The starting design is a nanobody directed at cytochrome C from Gammaproteobacteria, and it has no settled way of sitting on its target: the prediction cannot place it with any confidence. All the structures here are computed, and each outcome is a judgment of the modelled interface, not a measurement.

The target sequence is: MPYKSKILWIFCSLHWTAVSGSAENNGEQLFLENCAECHQVDGKGIPNIYPALAGNELVQASGEDVALVLIIGRGEMPSFDGAISSEEMASIINYVRNSFGNKGESITGKSIESLQ

The starting nanobody is: QVQLVESGGGLVQAGGSLRLSCAASGRNFRYYAMGWFRQAQGKEREFVATILASGRSTYYTNSVKGRFTISRDDATNTVYLQMNSLKPEDTAIYYCAAVLIGDLGYPDDEEDFDYWGQGTQVTVSS

This is the structural model for those sequences.
């Protein structure tokens, strides 16, 4: 069965890792899966192409405004409304706001749901 | 898509206070960042203040910090500029502006905003 190899490839490319034990279980994994292709694993983006999340003033100032960016999307940043849950958005946002040298208060999936 | 109407301008003595209002019409006001700009006679229009869509993040030009406060009320689709300790240098036409949030930055330049009101005159007499 040739597609058994493709199935095994899919399972093998599912990287279970605690991602070097660095962070919150779900938020870091969701960031790597949904965000890091553009923003990079270190959150530094690509100059003049994808904005940095590391040291970003909006990212640190307001989790609700970051959530609105995810909900609305713009340009090459897709809308995540309907693609990931509000709880998943909260996990990603809390990870980003407390990684890459950022510091920000946690937000909840419930508060994100109220913005939708 | 969005229409903006300013009100609350007028004549006030130096040291006085004035509150500007900007009524927004259209859907999804909660998704817009809002700003105030002003243009004095013979000068370019300049940034005054911005408030992001959540209402939690504000940014001010240096000359108004501590004197002006931007706020928003999503229930009435209104943004406000409370102006205290007014000076003759604050005399200008004040414009409300709006842009759909979607960038990771504070909109603080004319080119960042898509929708504009007609303006309201504020005159501060010495």
């Amino acid at each position: 069965m040739p597609y058994k190899s493709k199935i095994l490839w899919i399972f093998c490319s599912l990287h279970w890792t605690a991602v070097s034990g660095s962070a919150e279980n779900n938020g870091e994994q969701l960031f790597l899966e949904n965000c890091a292709e553009c923003h990079q694993v270190d959150g530094k983006g690509i100059p003049n192409i994808y904005p940095a999340l590391a040291g970003n003033e909006l990212v640190q100032a307001s989790g609700e405004d970051v959530a609105l960016v995810l909900i609305i999307g713009r340009g090459e940043m897709p809308s995540f409304d309907g693609a990931i849950s509000s709880e998943e958005m909260a996990s990603i946002i809390n990870y980003v706001r407390n990684s890459f040298g950022n510091k920000g208060e946690s937000i909840t999936g419930k508060s994100i749901e109220s913005l939708q | 898509q969005v229409q903006l109407v300013e009100s609350g301008g007028g004549l006030v003595q130096a040291g006085g206070s004035l509150r500007l209002s900007c009524a927004a019409s259209g859907r999804n006001f909660r998704y817009y960042a809002m700003g105030w700009f002003r243009q004095a006679q013979g000068k370019e229009r300049e940034f005054v203040a911005t408030i992001l869509a959540s209402g939690r993040s504000t940014y001010y030009t240096n000359s108004v910090k501590g004197r002006f406060t931007i706020s928003r009320d999503d229930a009435t689709n209104t943004v406000y500029l409370q102006m205290n300790s007014l000076k003759p240098e604050d005399t200008a036409i004040y414009y409300c502006a709006a842009v759909l949030i979607g960038d990771l930055g504070y909109p603080d330049d004319e080119e960042d905003f898509d929708y504009w009101g007609q303006g309201t005159q504020v005159t501060v007499s010495s």

Residues are numbered sequentially along each chain, without an antibody numbering scheme. Mutations are always in the binder, and each trial builds on the current lead, the best design up to that point, and is compared with it.

Trial 1 combines S54E in CDR2 with L100F in CDR3 and is predicted to be damaging. One mutation adds a negative charge and the other an aromatic ring, but neither design has a reliable placement, so there are no contacts to explain the loss. The starting design remains the current lead.

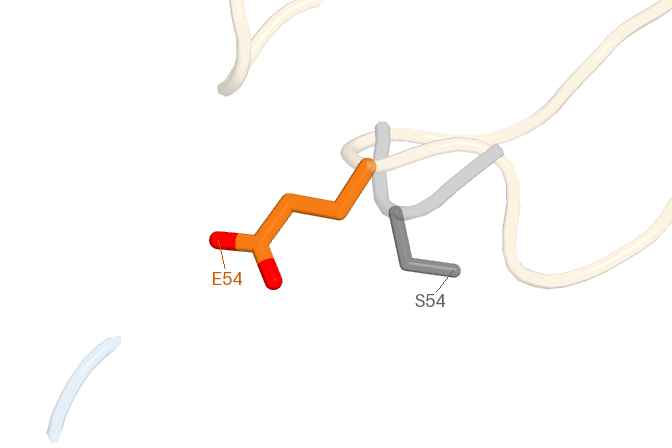
S54E, with the old binder laid onto the new pose, the old side chain gray and the new one orange; target residues are blue in close-ups, though none is near enough to draw here. Only one of the repeated predictions is pictured each time, with dashes for its possible hydrogen bonds; a bond that most other predictions lack is treated as absent in the text.

Trial 2, G102I with Y106H, is expected to give a weaker binder. Within CDR3, a flexible glycine becomes a branched residue and a tyrosine becomes a smaller, more polar ring. The placement is still uncertain, leaving the cause open, and both are dropped.

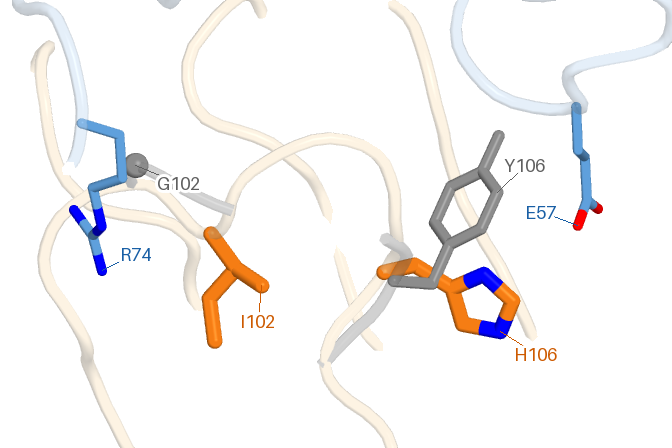
G102I and Y106H near target E57 and R74, with the old binder laid onto the new pose.

In trial 3, S57K is predicted to be tolerated. A long, positive side chain at this CDR2 position makes little difference and does not settle the nanobody on the target, so the serine stays.

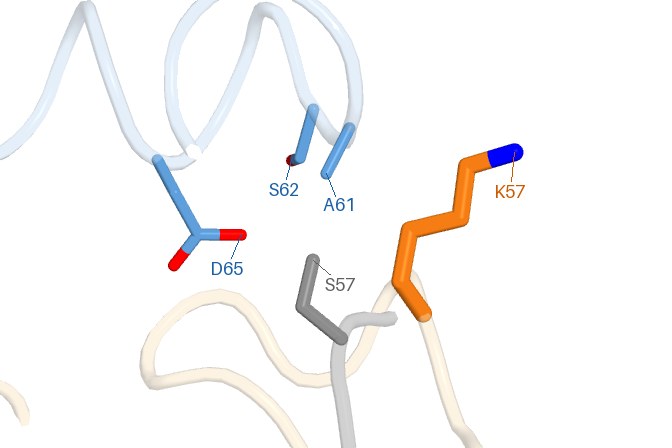
S57K with target A61, S62 and D65.

Trial 4 pairs R56K in CDR2 with G105Y in CDR3, and the pair is predicted to be advantageous. There is now a credible interface to read. Binder K56 lies against target E64 and forms a salt bridge with it, a natural pairing of amine and carboxylate, while binder Y105 only grazes target L58. Arginine is also positive, so charge alone does not explain the gain, and replacing a glycine may have helped by stiffening CDR3. The two effects cannot be separated, and both mutations enter the current lead.

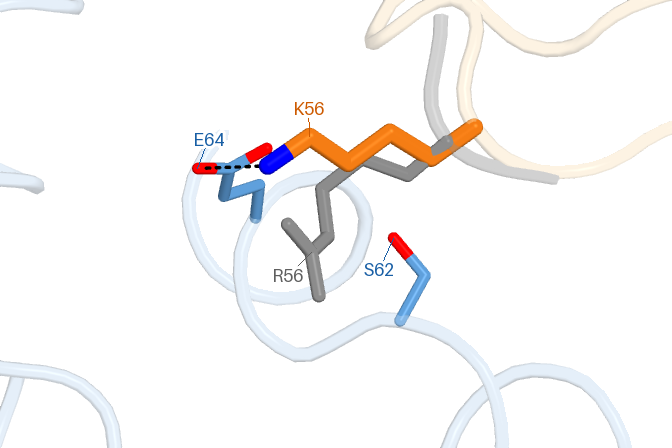
R56K beside target S62 and E64.

With G102S and L104P, both in CDR3, trial 5 is expected to yield a weaker binder. In the current lead, G102 brushes target V69, G73 and R74, and binder L104 rests on target V69 while its backbone hydrogen bonds to target N56. The mutant can no longer be placed reliably. Proline restricts the backbone and lacks an amide hydrogen, and serine adds bulk close to the target, so either could be responsible. Neither is kept.

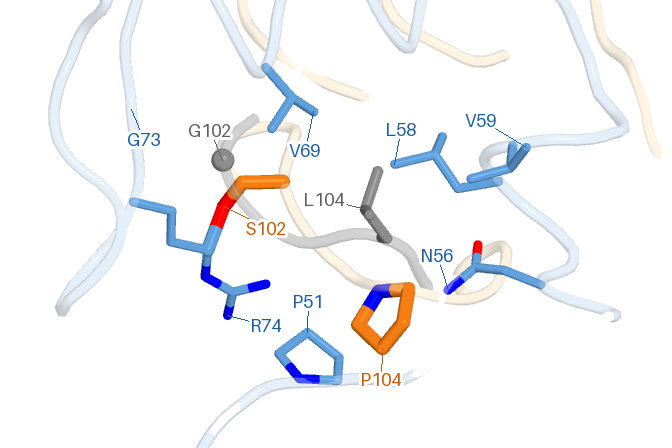
L104P and G102S among target P51, N56, L58, V59, V69, G73 and R74.

Trial 6 makes K56R and D103V, which together are predicted to be damaging. Beforehand, binder K56 has its salt bridge to target E64, and D103 in CDR3 makes glancing contact with target L58 and V69. Afterwards the pose is uncertain. This would fit a preference for lysine at position 56, but the valine could equally be at fault, and the current lead stands.

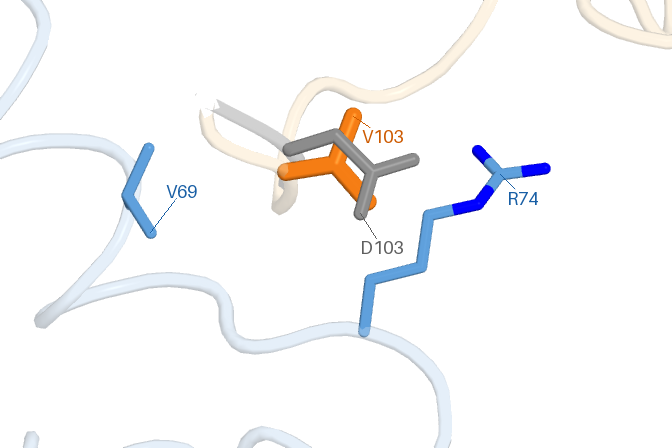
D103V with target V69 and R74.

D108S, in trial 7, is predicted to be tolerated. Neither aspartate nor serine at this CDR3 position holds a consistent contact with the target, which probably explains why removing the charge matters so little. The mutation is not carried forward.

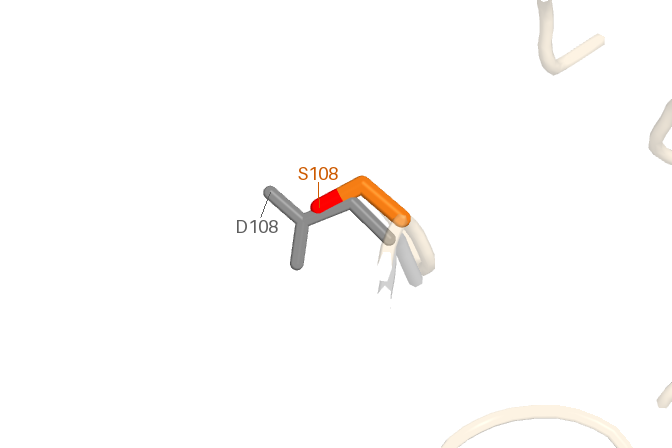
D108S, with no target residue close enough to draw.

Trial 8 introduces D103P and D114Y into CDR3, and the result is expected to be a weaker binder. In the current lead, D114 forms a salt bridge with target R74, and D103 skims target L58 and V69. The mutant has no dependable pose. Tyrosine cannot replace that ionic pairing, and proline may bend the loop unfavorably, though the trial does not distinguish these explanations. Both aspartates stay.

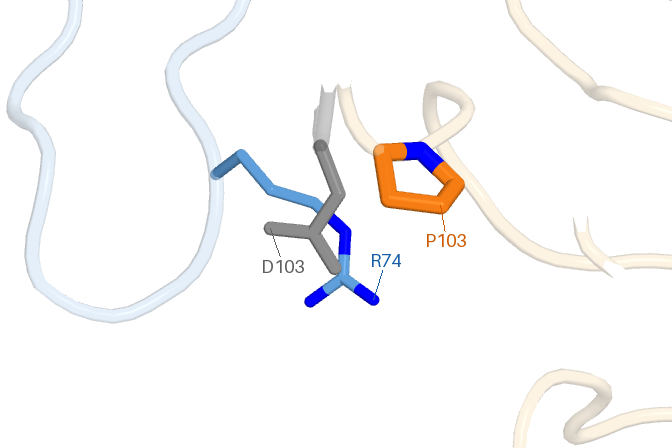
D103P beside target R74.

In trial 9, the adjacent CDR3 mutations I101Y and G102L are predicted to be damaging. Binder I101 normally leans on target D65, with G102 lightly meeting target V69, G73 and R74. Once both binder residues are enlarged, the placement becomes unreliable, plausibly because this stretch lies too near the target to take the extra volume. The pair is discarded.

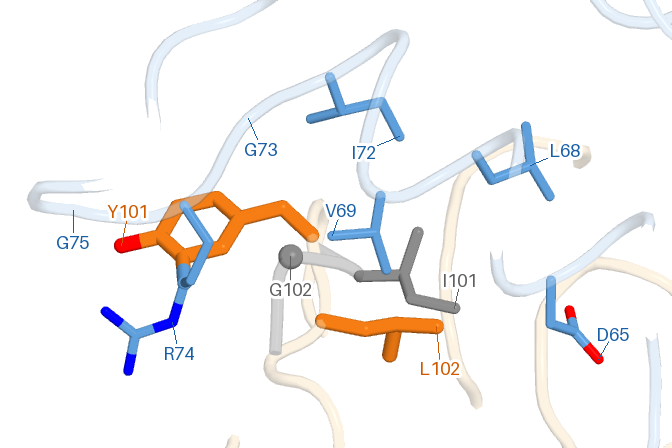
I101Y and G102L with target D65, L68, V69, I72, G73, R74 and G75.

Trial 10 brings Y31R in CDR1 and L52F in CDR2, and this design is expected to be a stronger binder. Binder Y31 lies against target L68 and I72. The arginine keeps the I72 contact and hydrogen bonds to the backbone of target L115, as suits a side chain with a hydrocarbon stem and a polar tip. Binder F52 touches target L58 and D65, just as the leucine does.

Elsewhere, binder I101 gains contact with target L68 and V69, and binder G102 forms a main-chain hydrogen bond with the backbone of target R74. Binder R30 gives up its own bond to the target L115 backbone, and binder K56 loses its hold on target E64. The gain cannot be assigned to one mutation, and both join the current lead.

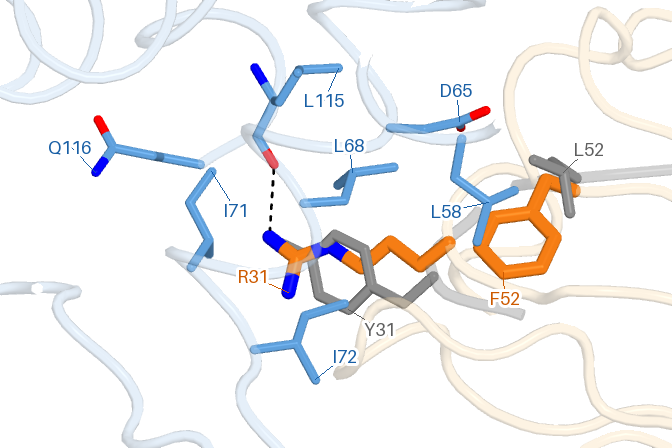
Y31R and L52F with target L58, D65, L68, I71, I72, L115 and Q116.

A53P in CDR2 and Y106I in CDR3 make up trial 11 and are predicted to be advantageous. Binder A53 hydrogen bonds through its backbone to target D65, whereas the proline sets its nonpolar ring against target L68. Binder position 106 goes from resting on target L58 to merely grazing target E57. Meanwhile binder Y59 meets target E57, and target R74 gains a hydrogen bond to the backbone of binder L100 while losing its salt bridge with binder D114. Proline may help by firming up CDR2 against the hydrophobic side of a target helix, but its effect is not isolated. Both mutations are kept.

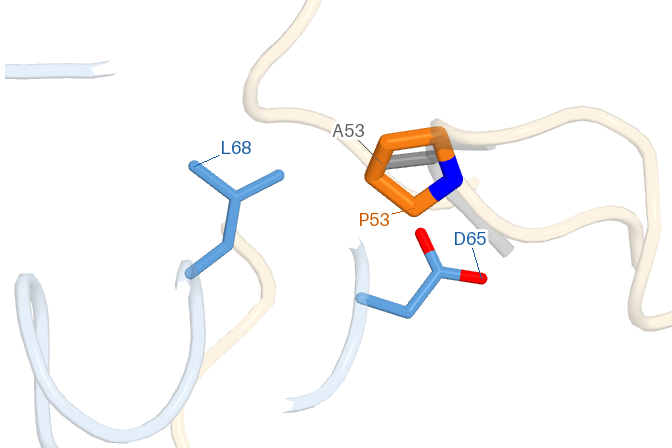
A53P next to target D65 and L68.

Trial 12 makes G102N alone, and it is predicted to be severely damaging. The glycine's backbone hydrogen bond with target R74 gives way to simple packing by the asparagine, and the backbone bond from binder L100 to R74 disappears too. Salt bridges return from binder K56 and D114 to target E64 and R74 respectively, as does the bond from binder L104 to target N56, yet they do not compensate. The likely reading is that glycine lets CDR3 approach the target backbone in a way that a side chain hinders. That also fits the losses with isoleucine, serine and leucine here, although each came with a second mutation. G102 stays.

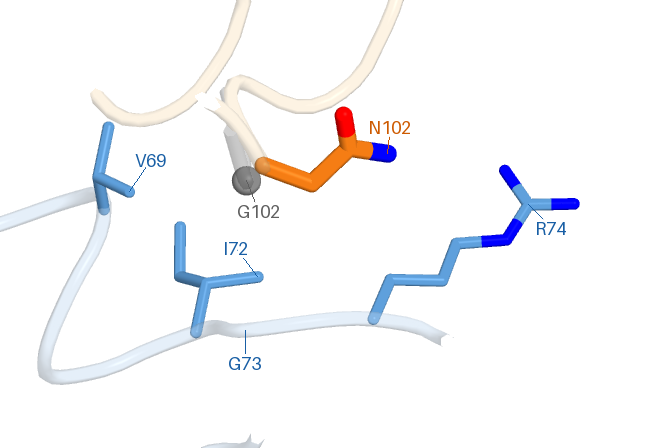
G102N with target V69, I72, G73 and R74.

In trial 13, Y105K and E111R in CDR3 are predicted to be tolerated. Binder Y105 sits against target Y3 and P51, and the lysine finds no lasting partner; binder position 111 has none with either charge. The salt bridge from binder D114 to target R74 reappears. The tyrosine's contacts thus seem dispensable or readily offset, and the current lead is unchanged.

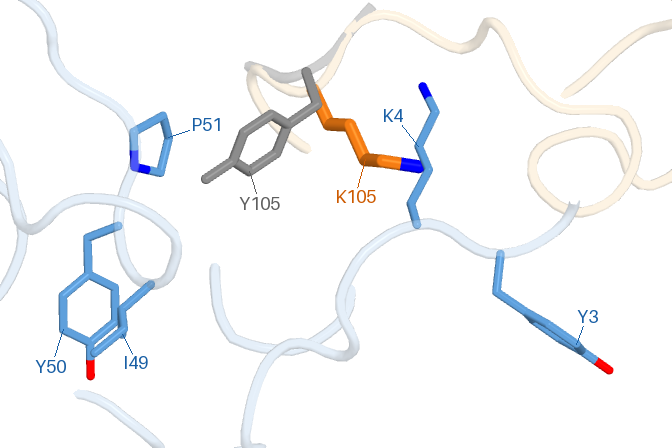
Y105K with target Y3, K4, I49, Y50 and P51.

Trial 14, S54L with D112V, is expected to give neither a stronger nor a weaker binder. Binder S54 hydrogen bonds to target S62 and D65. Leucine trades those side-chain bonds for packing against target E64, L68 and L115, while keeping the backbone bond to D65, and binder G55 adds another to that aspartate. In CDR3, position 112 exchanges a salt bridge with target K4 for a backbone hydrogen bond to target R74. The gains and losses appear to cancel, and neither mutation is adopted.

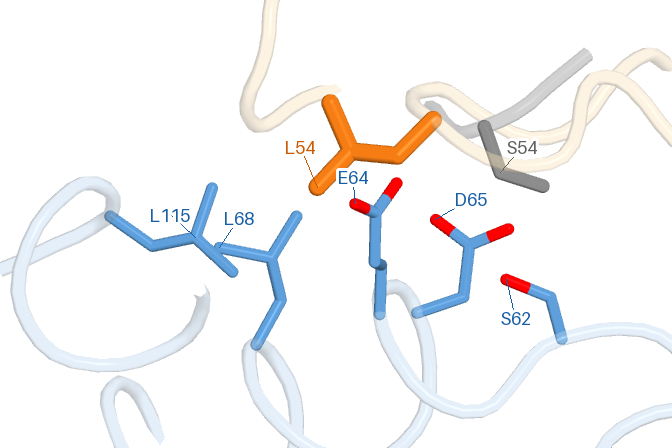
S54L among target S62, E64, D65, L68 and L115.

Y59S in CDR2 and D112S in CDR3, in trial 15, are predicted to be tolerated. The tyrosine's contact with target E57 and the aspartate's salt bridge to target K4 both vanish, and neither serine engages the target. CDR3 readjusts, with I101 losing contacts as L100, L104 and I106 gain them. The two original side chains look peripheral, but with no gain the current lead retains them.

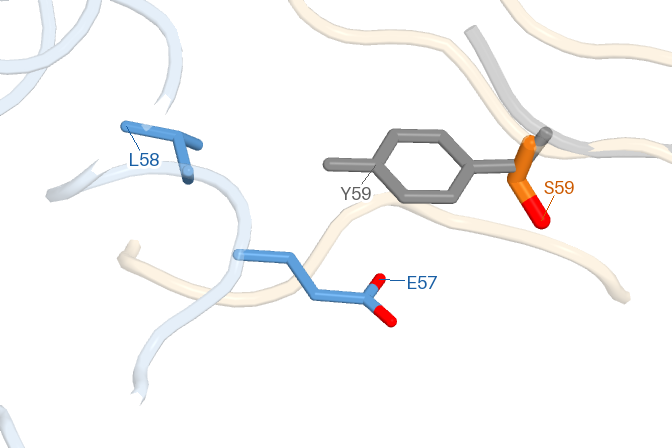
Y59S near target E57 and L58.

Trial 16 makes F52L, restoring the starting residue, and is expected to produce a stronger binder. The phenylalanine rests on target L58, whereas the leucine lies against target D65. Binder I101 moves from D65 to L58, and binder K56 recovers its salt bridge with target E64. Binder L100 meets target I72 but loses its backbone bond to target R74. The smaller side chain may leave its neighbors more room to settle. This also hints that Y31R drove the gain in trial 10, though the surroundings have changed since. L52 goes into the current lead.

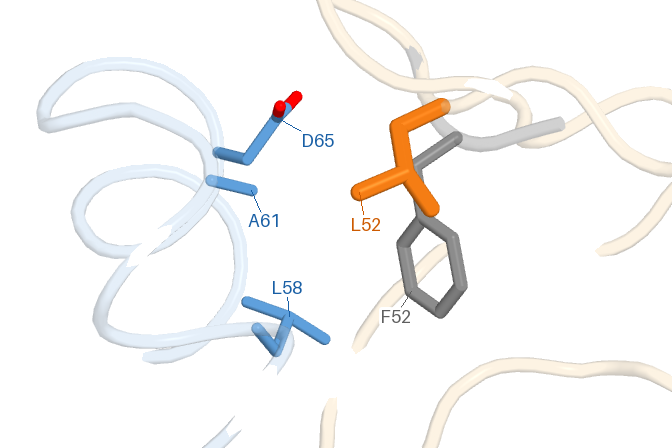
F52L with target L58, A61 and D65.

In trial 17, A33I in CDR1 and T58S in CDR2 are predicted to be advantageous. Neither position has a persistent target contact before or after, so direct contacts do not explain the result. Binder L100 regains its backbone bond to target R74 while leaving target I72, binder I101 adds contacts with target D65 and V69, and binder D114 loses its salt bridge. An indirect effect on how the loops are supported is plausible, from either mutation or both. Both are carried forward.

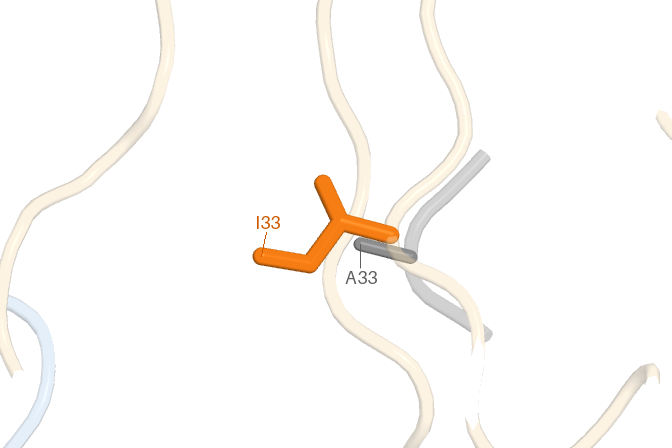
A33I, with no target residue near enough to be shown.

The design from trial 17 is the best overall. It carries Y31R, A33I, A53P, R56K, T58S, G105Y and Y106I, has a confidently modelled interface, and is expected to be a much stronger binder than the starting nanobody.

Its sequence is: QVQLVESGGGLVQAGGSLRLSCAASGRNFRRYIMGWFRQAQGKEREFVATILPSGKSSYYTNSVKGRFTISRDDATNTVYLQMNSLKPEDTAIYYCAAVLIGDLYIPDDEEDFDYWGQGTQVTVSS

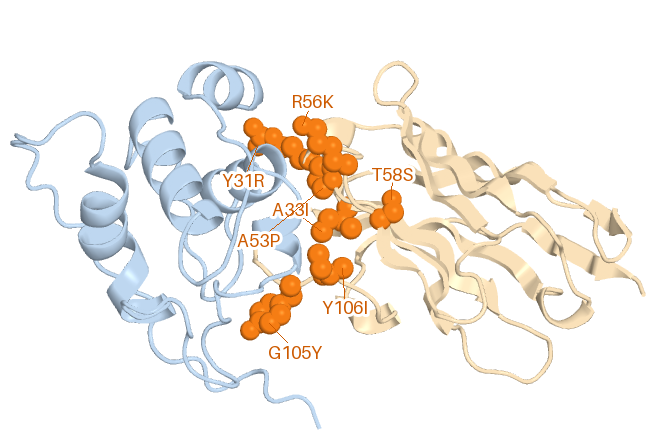
The whole final complex, with the target pale blue, the binder pale orange and the side chains that differ from the start as orange spheres.

The predictions favor a binder that covers the target's hydrophobic helical surface with aliphatic side chains and brings its own backbone up to target R74. CDR3 does much of this. Binder I101 lies across target L58, D65, L68 and V69, and binder I106 adds to the cover of L58. Binder L104 meets target P51, V59 and V69, with a backbone bond to target N56. Target R74 is held by the backbones of binder L100 and G102 and by a salt bridge from binder D103. Glycine at 102 is the clearest preference, while the case for an acid at 103 rests on that contact and on paired mutations.

Around this core, the favored design has arginine at 31 reaching past target I72 to the L115 backbone, leucine in preference to phenylalanine at 52, and proline at 53 against target L68. The target's acidic E64 and D65 are met by a lysine at binder position 56 and by hydrogen bonds from position 54, where leucine also appears acceptable. Binder I33 and S58 are favored as a pair, and positions 57, 59, 105, 108, 111 and 112 look permissive for the substitutions tried. The main thing to avoid is a side chain at 102. With less certainty, since these were tried only alongside other mutations, the predictions also disfavor proline at 103 or 104, valine at 103, and aromatic bulk at 100 or 101.